Student: What surface of the target does this nanobody cover?

Tutor: Mostly a face of beta strands and their neighbouring loops, where exposed hydrophobic side chains lie among charged ones. The target is an amino acid-binding protein from unclassified Actinomycetota, possibly just one domain of it. The structures and binding changes we discuss all come from a computer model that evaluates predicted interfaces, and none is measured.

Student: Here is the target: MATDLTIMIHDRPGAAADVADALGRSDVNIEGVCCTPSDGYGELHVVVADAARAREALHQAGIKVTDEREVLLLDVEDRPGVLADIARRVADAGVNLATLYLATSTRLVLGAEDLDGLRRAVS

And here is the starting nanobody: QVQLVESGGGLAKPGGSLRLSCVATGTISDHNFMGWYRQAPGKDRELVAEIYDAGRTNYADSVKGRFTISRDDAKNAVYLQMSDLKSEDTAVYYCNIVDFLPTGGKIEPYRYWGQGTRVTVSS

How do they meet?

Tutor: Numbering sequentially along each chain, rather than by an antibody scheme, the binder's Phe33 in CDR1 and Phe100 in CDR3 rest on the target's Met8 and Tyr41. CDR2 lies along the target loop from Gly62 to Lys64. Each mutant is built on and compared with the current lead, initially this design.

Student: What happens with Ala54 to Gly and Asn58 to Leu, both in CDR2?

Tutor: They give a large predicted gain and become part of the current lead. Asn58 only grazes the target's Arg12, whereas leucine packs against both Arg12 and His10, plausibly using their flat or nonpolar surfaces. Gly54 loosens alanine's contact with the target's Gly62, Ile63 and Lys64. The binder's Glu50 also trades a salt bridge with Arg12 for a hydrogen bond to Tyr41. Neither edit can be credited alone.

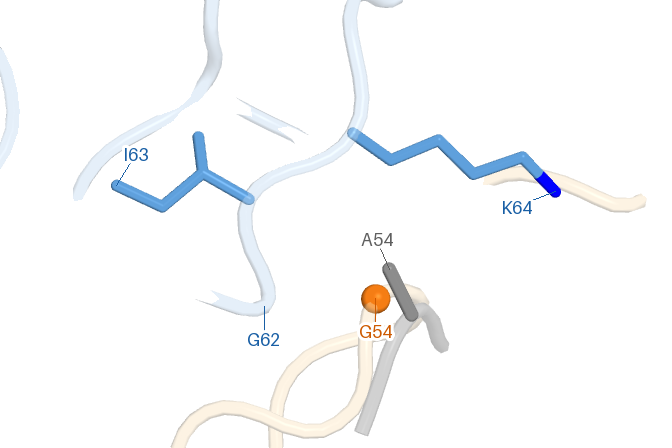
Ala54 to Gly beside Gly62, Ile63 and Lys64, with the old side chain gray, the new one orange and target residues blue. Only one of the repeated predictions is pictured each time, with dashes for its possible hydrogen bonds; the discussion ignores those that don't recur across predictions.

Student: How about Phe33 to Met with Arg56 to Gln?

Tutor: That mutant is far inferior by the score. Phe33 covers the target's Met8 and Tyr41, while Arg56 in CDR2 forms a salt bridge with its Asp18 and hydrogen bonds to the backbone of Ala61 and Gly62. The mutant has no reliable placement on the target, so its contacts are unknown.

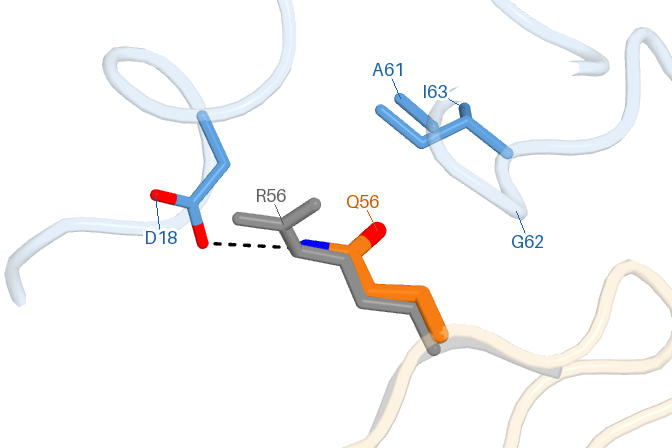
Arg56 to Gln, with the target's Asp18, Ala61, Gly62 and Ile63.

Student: And Pro109 to Leu, in CDR3?

Tutor: This is predicted to strengthen binding, and it is carried forward. Proline touches the target's Ser38, while leucine reaches Asp39 and Tyr41, and a longer nonpolar chain probably suits that aromatic ring. The binder's Leu47 and Tyr52 also pick up contacts with His10, although its Ile107 loses those with Glu43 and Thr66.

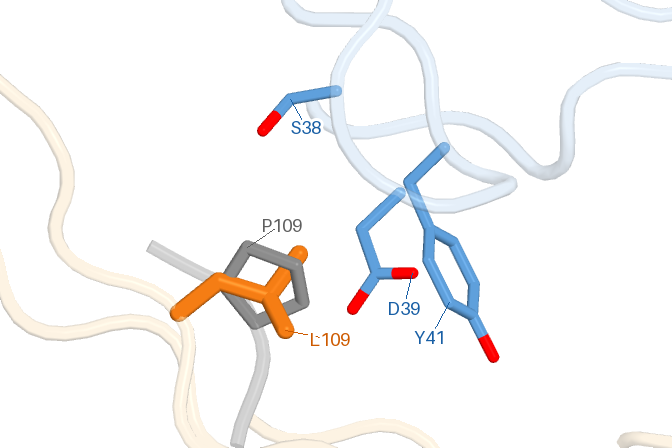
Pro109 to Leu near the target's Ser38, Asp39 and Tyr41.

Student: Suppose we combine Phe33 to Met with Leu109 to His?

Tutor: That is expected to hurt badly. Methionine keeps the ring's target neighbours, Met8, Ile9 and Tyr41, but may fit them less snugly. His109 leaves Asp39 and Tyr41 to hydrogen bond with Ser38. Poorer nonpolar cover of Tyr41 could explain the loss, with either edit responsible.

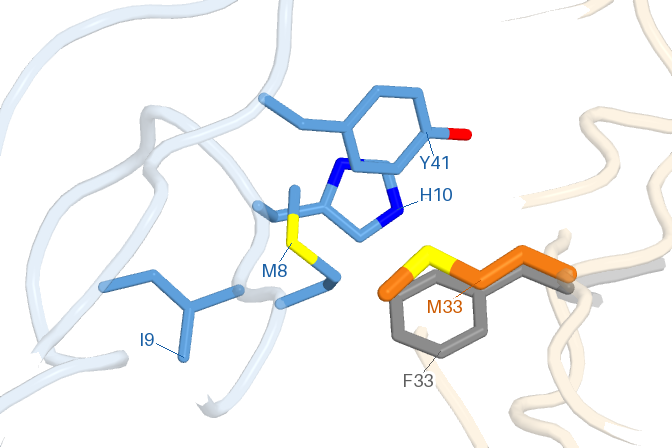
Phe33 to Met among the target's Met8, Ile9, His10 and Tyr41.

Student: What does Arg56 to Ile do alone?

Tutor: It is predicted to weaken binding sharply. Isoleucine still leans on the target's Gly62, but the Asp18 salt bridge and the hydrogen bonds to Ala61 and Gly62 disappear. A short hydrocarbon cannot offer arginine's charge or reach, which seems to matter in this particular design.

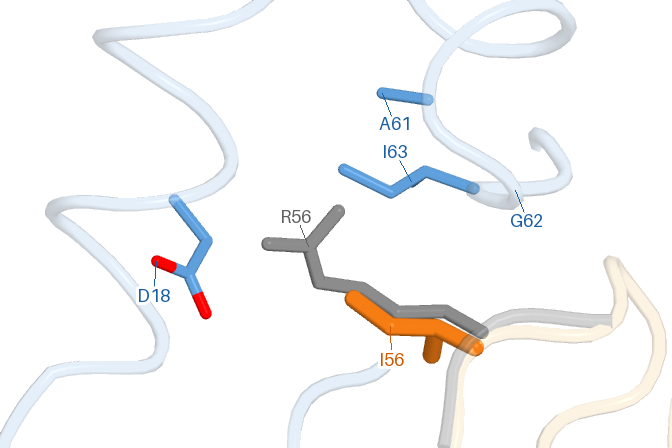
Arg56 to Ile, with the target's Asp18, Ala61, Gly62 and Ile63.

Student: What about Arg56 to Ile together with Tyr52 to Thr, Leu101 to Ile and Lys106 to His?

Tutor: The combination is expected to enhance affinity, and all four edits enter the current lead. Ile56 again keeps only Gly62. Thr52 gives up tyrosine's hydrogen bond to the target's His10 backbone. In CDR3, position 101 has no lasting contact either way, and His106 just brushes Glu43. However, the binder's Ile107 regains its backbone hydrogen bond to Glu43 and its packing on Thr66. CDR3 may be better seated, but the edited residues' own contacts don't explain the gain.

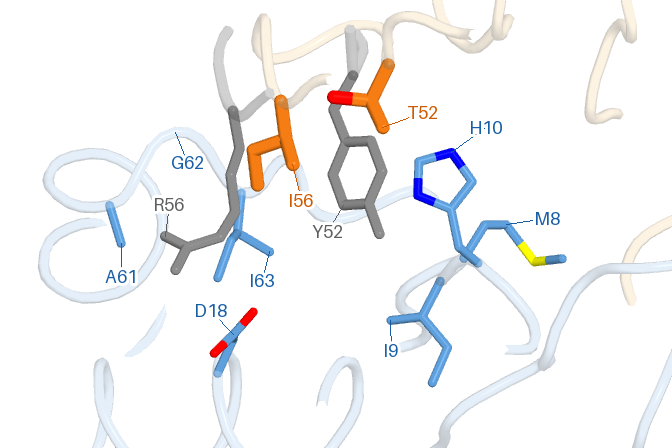
Arg56 to Ile and Tyr52 to Thr, with target residues including His10, Asp18 and Gly62.

Student: How does Arg111 to Lys fare, in CDR3?

Tutor: Predicted binding is essentially unchanged, so the arginine stays. Both side chains form a salt bridge with the target's Asp39 and a hydrogen bond to its backbone, suggesting that either positive group serves.

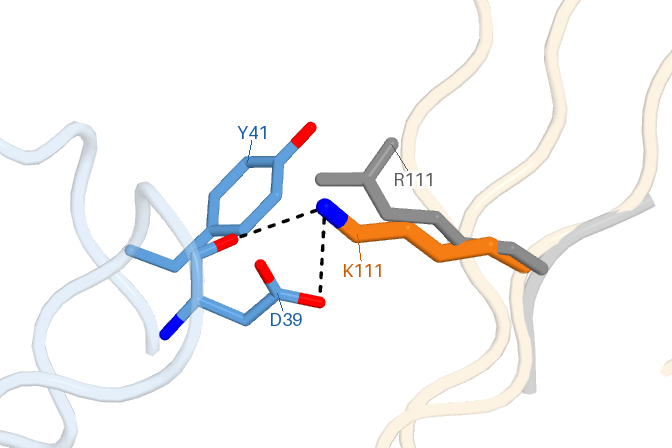
Arg111 to Lys beside the target's Asp39 and Tyr41.

Student: Take Phe33 to Pro, Gly55 to Tyr, Phe100 to Leu and Leu109 to Phe together.

Tutor: The result is a large predicted loss. In the current lead, Phe33, Phe100 and Leu109 all press on the target's Tyr41, both rings also cover Met8, and Gly55 skims Gly62. The model cannot place the mutant with confidence. Reshaping so much of the hydrophobic centre may be the cause, though no single edit can be blamed.

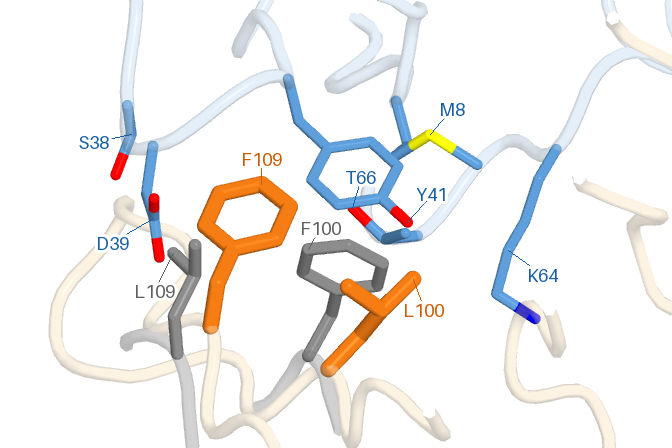
Leu109 to Phe and Phe100 to Leu, with target residues including Met8, Ser38 and Tyr41.

Student: And Gly54 to Phe with Pro102 to Asn?

Tutor: They are expected to reduce affinity greatly. Phe54 packs against the target's His59, Gly62 and Lys64, far more than glycine does, and Asn102 in CDR3 replaces proline's packing on Asp67 with a hydrogen bond. But the binder's Ile107 loses its backbone bond to Glu43. The new contacts may come at the price of shifting the loops.

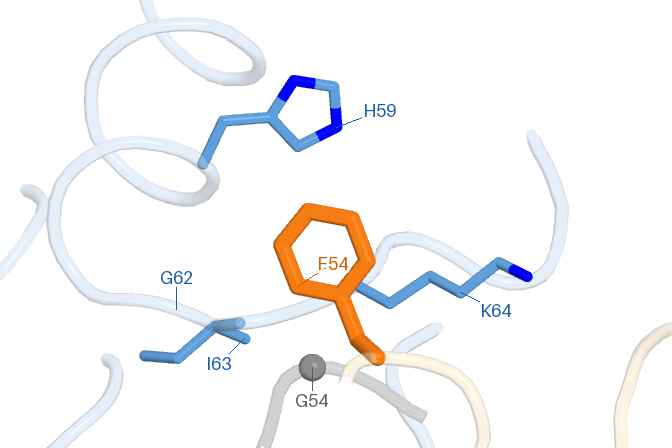
Gly54 to Phe near the target's His59, Gly62, Ile63 and Lys64.

Student: What comes of Pro102 to Ala plus Ile107 to Phe?

Tutor: By the score, this mutant is much inferior. Ala102 loses proline's contact with the target's Asp67. Phe107 retains isoleucine's partners, Thr6, Met8, Glu43 and Thr66, and reaches Asp67 itself, so the contacts alone hardly explain so large a drop.

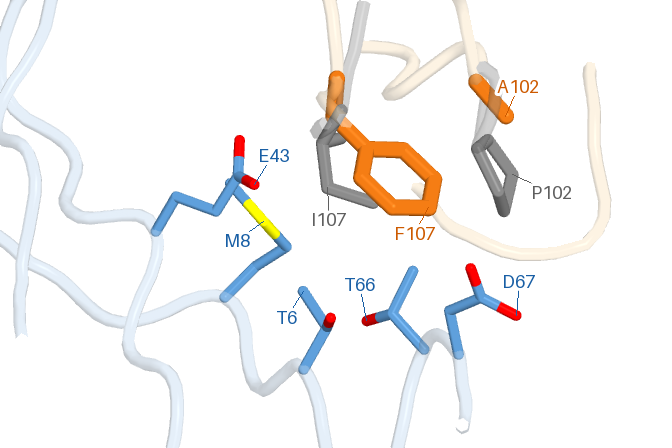
Ile107 to Phe and Pro102 to Ala, with the target's Thr6, Met8, Glu43, Thr66 and Asp67.

Student: How about Pro102 to Leu with Gly105 to Ala?

Tutor: That pair is predicted to weaken binding. Leu102 still meets the target's Asp67, and position 105 touches only lightly before and after. Yet the binder's Ile107 loses both Thr66 and its bond to Glu43. Proline's rigidity or glycine's freedom may help CDR3 take the shape that seats it.

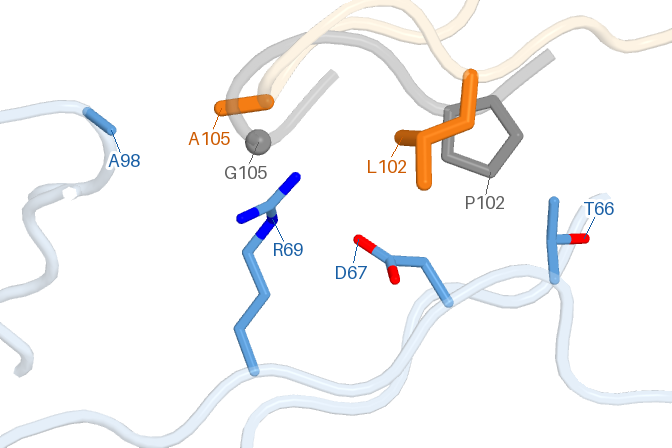
Pro102 to Leu and Gly105 to Ala near the target's Thr66, Asp67, Arg69 and Ala98.

Student: What about Gly54 to Thr alone?

Tutor: It is expected to hurt. Threonine packs on the target's Gly62 and Lys64 and hydrogen bonds to the Gly62 backbone, but the binder's Ile56 loses its own contact with Gly62. Perhaps there is little room here, or this bend of CDR2 needs glycine's flexibility.

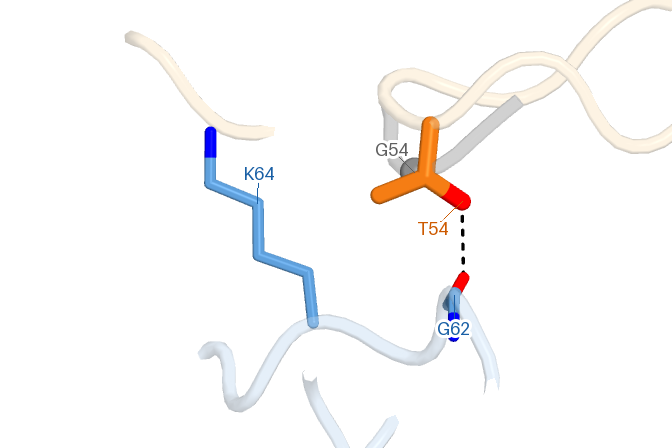
Gly54 to Thr beside the target's Gly62 and Lys64.

Student: And Thr52 to Ser?

Tutor: The two are about level by the score, and threonine remains. It only grazes the target's His10 and Gly62, and serine grazes Gly62 alone, so the methyl group apparently contributes little.

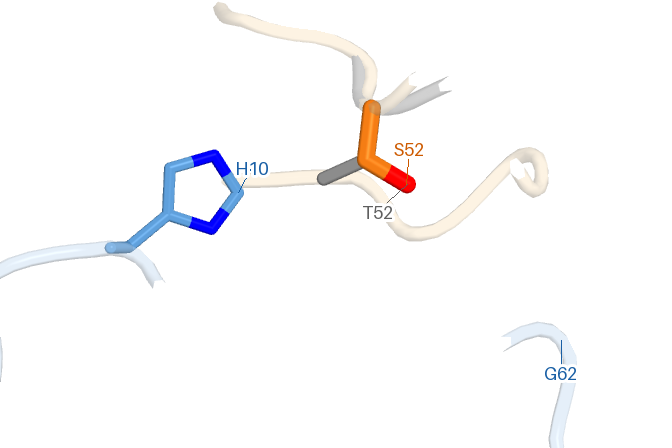
Thr52 to Ser near the target's His10 and Gly62.

Student: What does Ile107 to Phe do by itself?

Tutor: It brings a large predicted loss. The backbone bond to the target's Glu43 survives, but the ring leaves Met8 and reaches Asp67, which the binder's Pro102 no longer touches. A broad ring probably fits this spot poorly, and this edit could be enough to explain the earlier loss alongside Ala102.

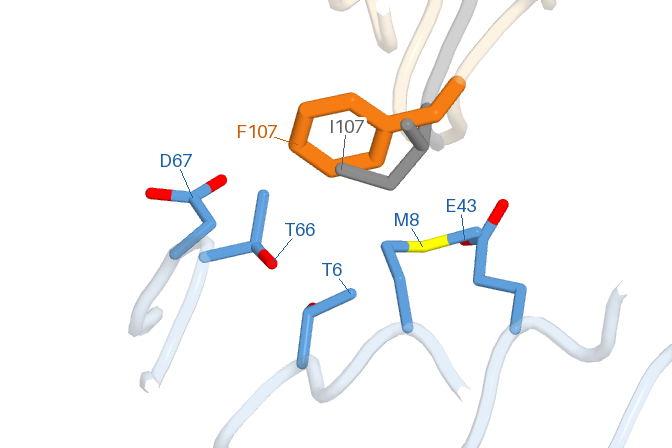
Ile107 to Phe among the target's Thr6, Met8, Glu43, Thr66 and Asp67.

Student: And His106 to Arg with Ile107 to Ala?

Tutor: Together they are expected to reduce affinity. Arg106 turns a glancing contact with the target's Glu43 into a salt bridge. Ala107 keeps the backbone bond but loses the packing on Thr6, Met8, Glu43 and Thr66. An exposed charge pair likely cannot make up for that nonpolar contact.

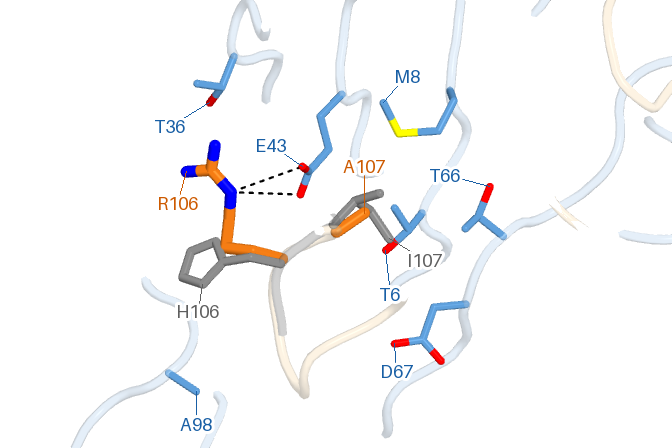
Ile107 to Ala and His106 to Arg, with target residues including Thr6, Met8, Glu43 and Thr66.

Student: What if Ile56 goes back to Arg, along with Arg111 to Lys?

Tutor: Predicted binding barely moves, and the current lead stands. Arg56 recovers the salt bridge to the target's Asp18 and the hydrogen bond to Ala61, while Lys111 holds Asp39 as arginine does. Since Lys111 alone is neutral too, the value of Arg56 seems to depend on the surrounding design.

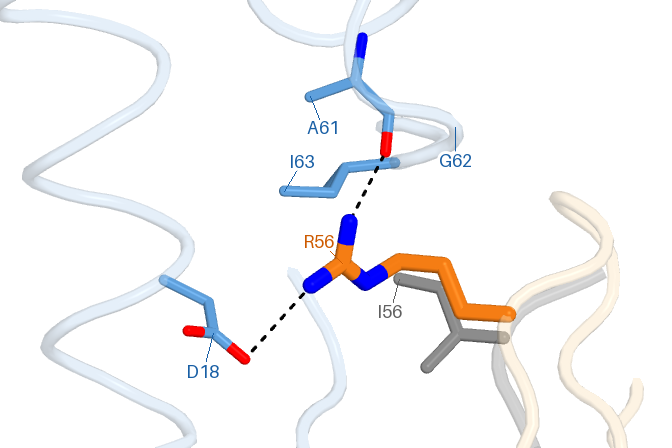
Ile56 to Arg, with the target's Asp18, Ala61, Gly62 and Ile63.

Student: How does Leu109 to Ile compare?

Tutor: It is about equal by the score, so leucine is kept. Isoleucine retains the target's Ser38 but not Tyr41, while the binder's Arg111 packs more closely on Asp39. Direct contact with Tyr41 therefore appears dispensable at this position, so it may not be the whole reason for leucine's earlier gain.

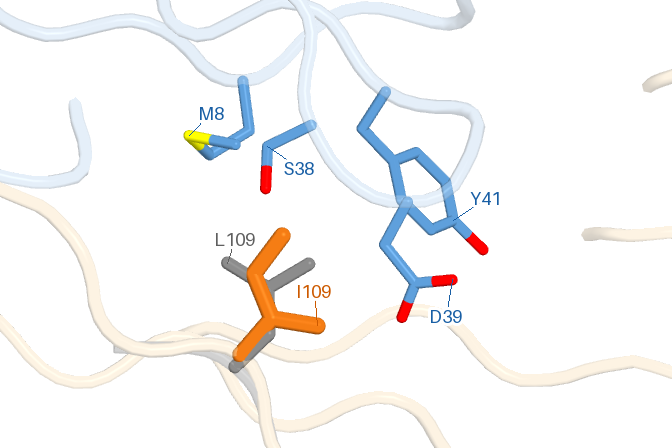
Leu109 to Ile near the target's Met8, Ser38, Asp39 and Tyr41.

Student: What about Glu50 to Arg, Gly54 to Leu, Gly104 to Asp and Leu109 to Ile?

Tutor: That set is predicted to weaken binding severely, and no trustworthy pose emerges. Glu50 in CDR2 hydrogen bonds to the target's His10 and Tyr41, and arginine reverses its charge. Leu54 adds bulk by the Gly62 loop, and Asp104 puts a charge near the target's Arg69 and Glu113. Ile109 is tolerated alone, so suspicion falls on the others.

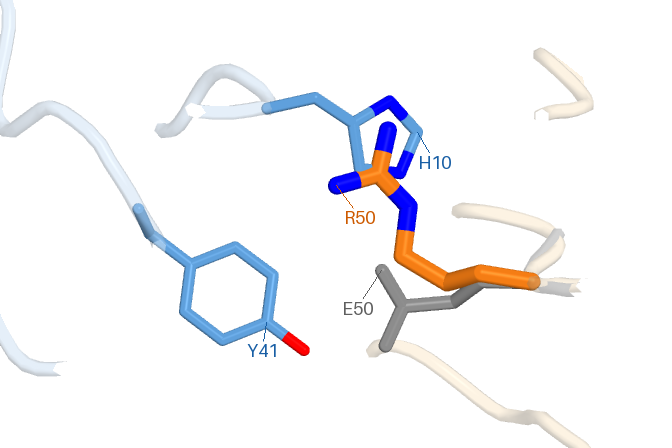
Glu50 to Arg, laid onto the earlier design's pose, with the target's His10 and Tyr41.

Student: Which design is best overall?

Tutor: The one carrying Thr52, Gly54, Ile56, Leu58, Ile101, His106 and Leu109. It is far superior to the start by the score, with a confidently predicted interface.

Its sequence is: QVQLVESGGGLAKPGGSLRLSCVATGTISDHNFMGWYRQAPGKDRELVAEITDGGITLYADSVKGRFTISRDDAKNAVYLQMSDLKSEDTAVYYCNIVDFIPTGGHIELYRYWGQGTRVTVSS

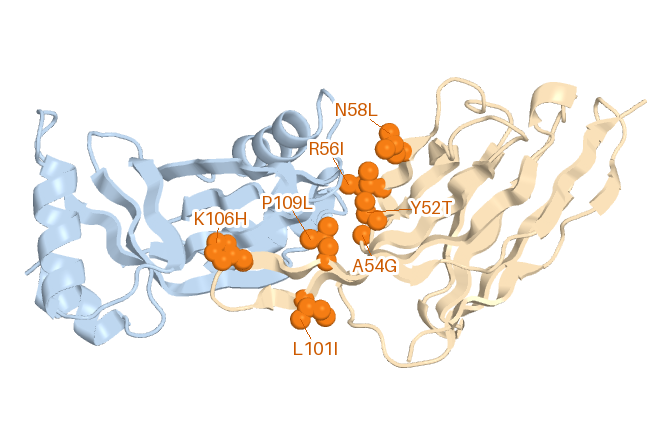
The whole final complex, with the target pale blue, the binder pale orange and side chains that differ from the start as orange spheres.

Student: So what does this target want from a binder?

Tutor: The predictions favor a hydrophobic centre over the target's Met8 and Tyr41, supplied by the binder's Phe33 and Phe100 with Val98 alongside, although neither ring is tested alone. Ile107 should fill the spot between the target's Thr6, Met8 and Thr66, with its backbone bonded to Glu43. Around that centre, they favor leucine or isoleucine at binder position 109, a positive side chain at 111 facing Asp39, and glycine at 54. The best design also keeps Glu50 for hydrogen bonding and Leu58 against the target's His10 and Arg12. Position 52 accepts threonine or serine, and 56 takes isoleucine or arginine, depending on the rest of the design.

They argue against a ring at 107 or added bulk at 54, and mutants that replace Phe33 or Pro102, or shrink Ile107, all fare worse, though always with other edits present. An extra hydrogen bond or salt bridge is not expected to help if it comes at the expense of that fit.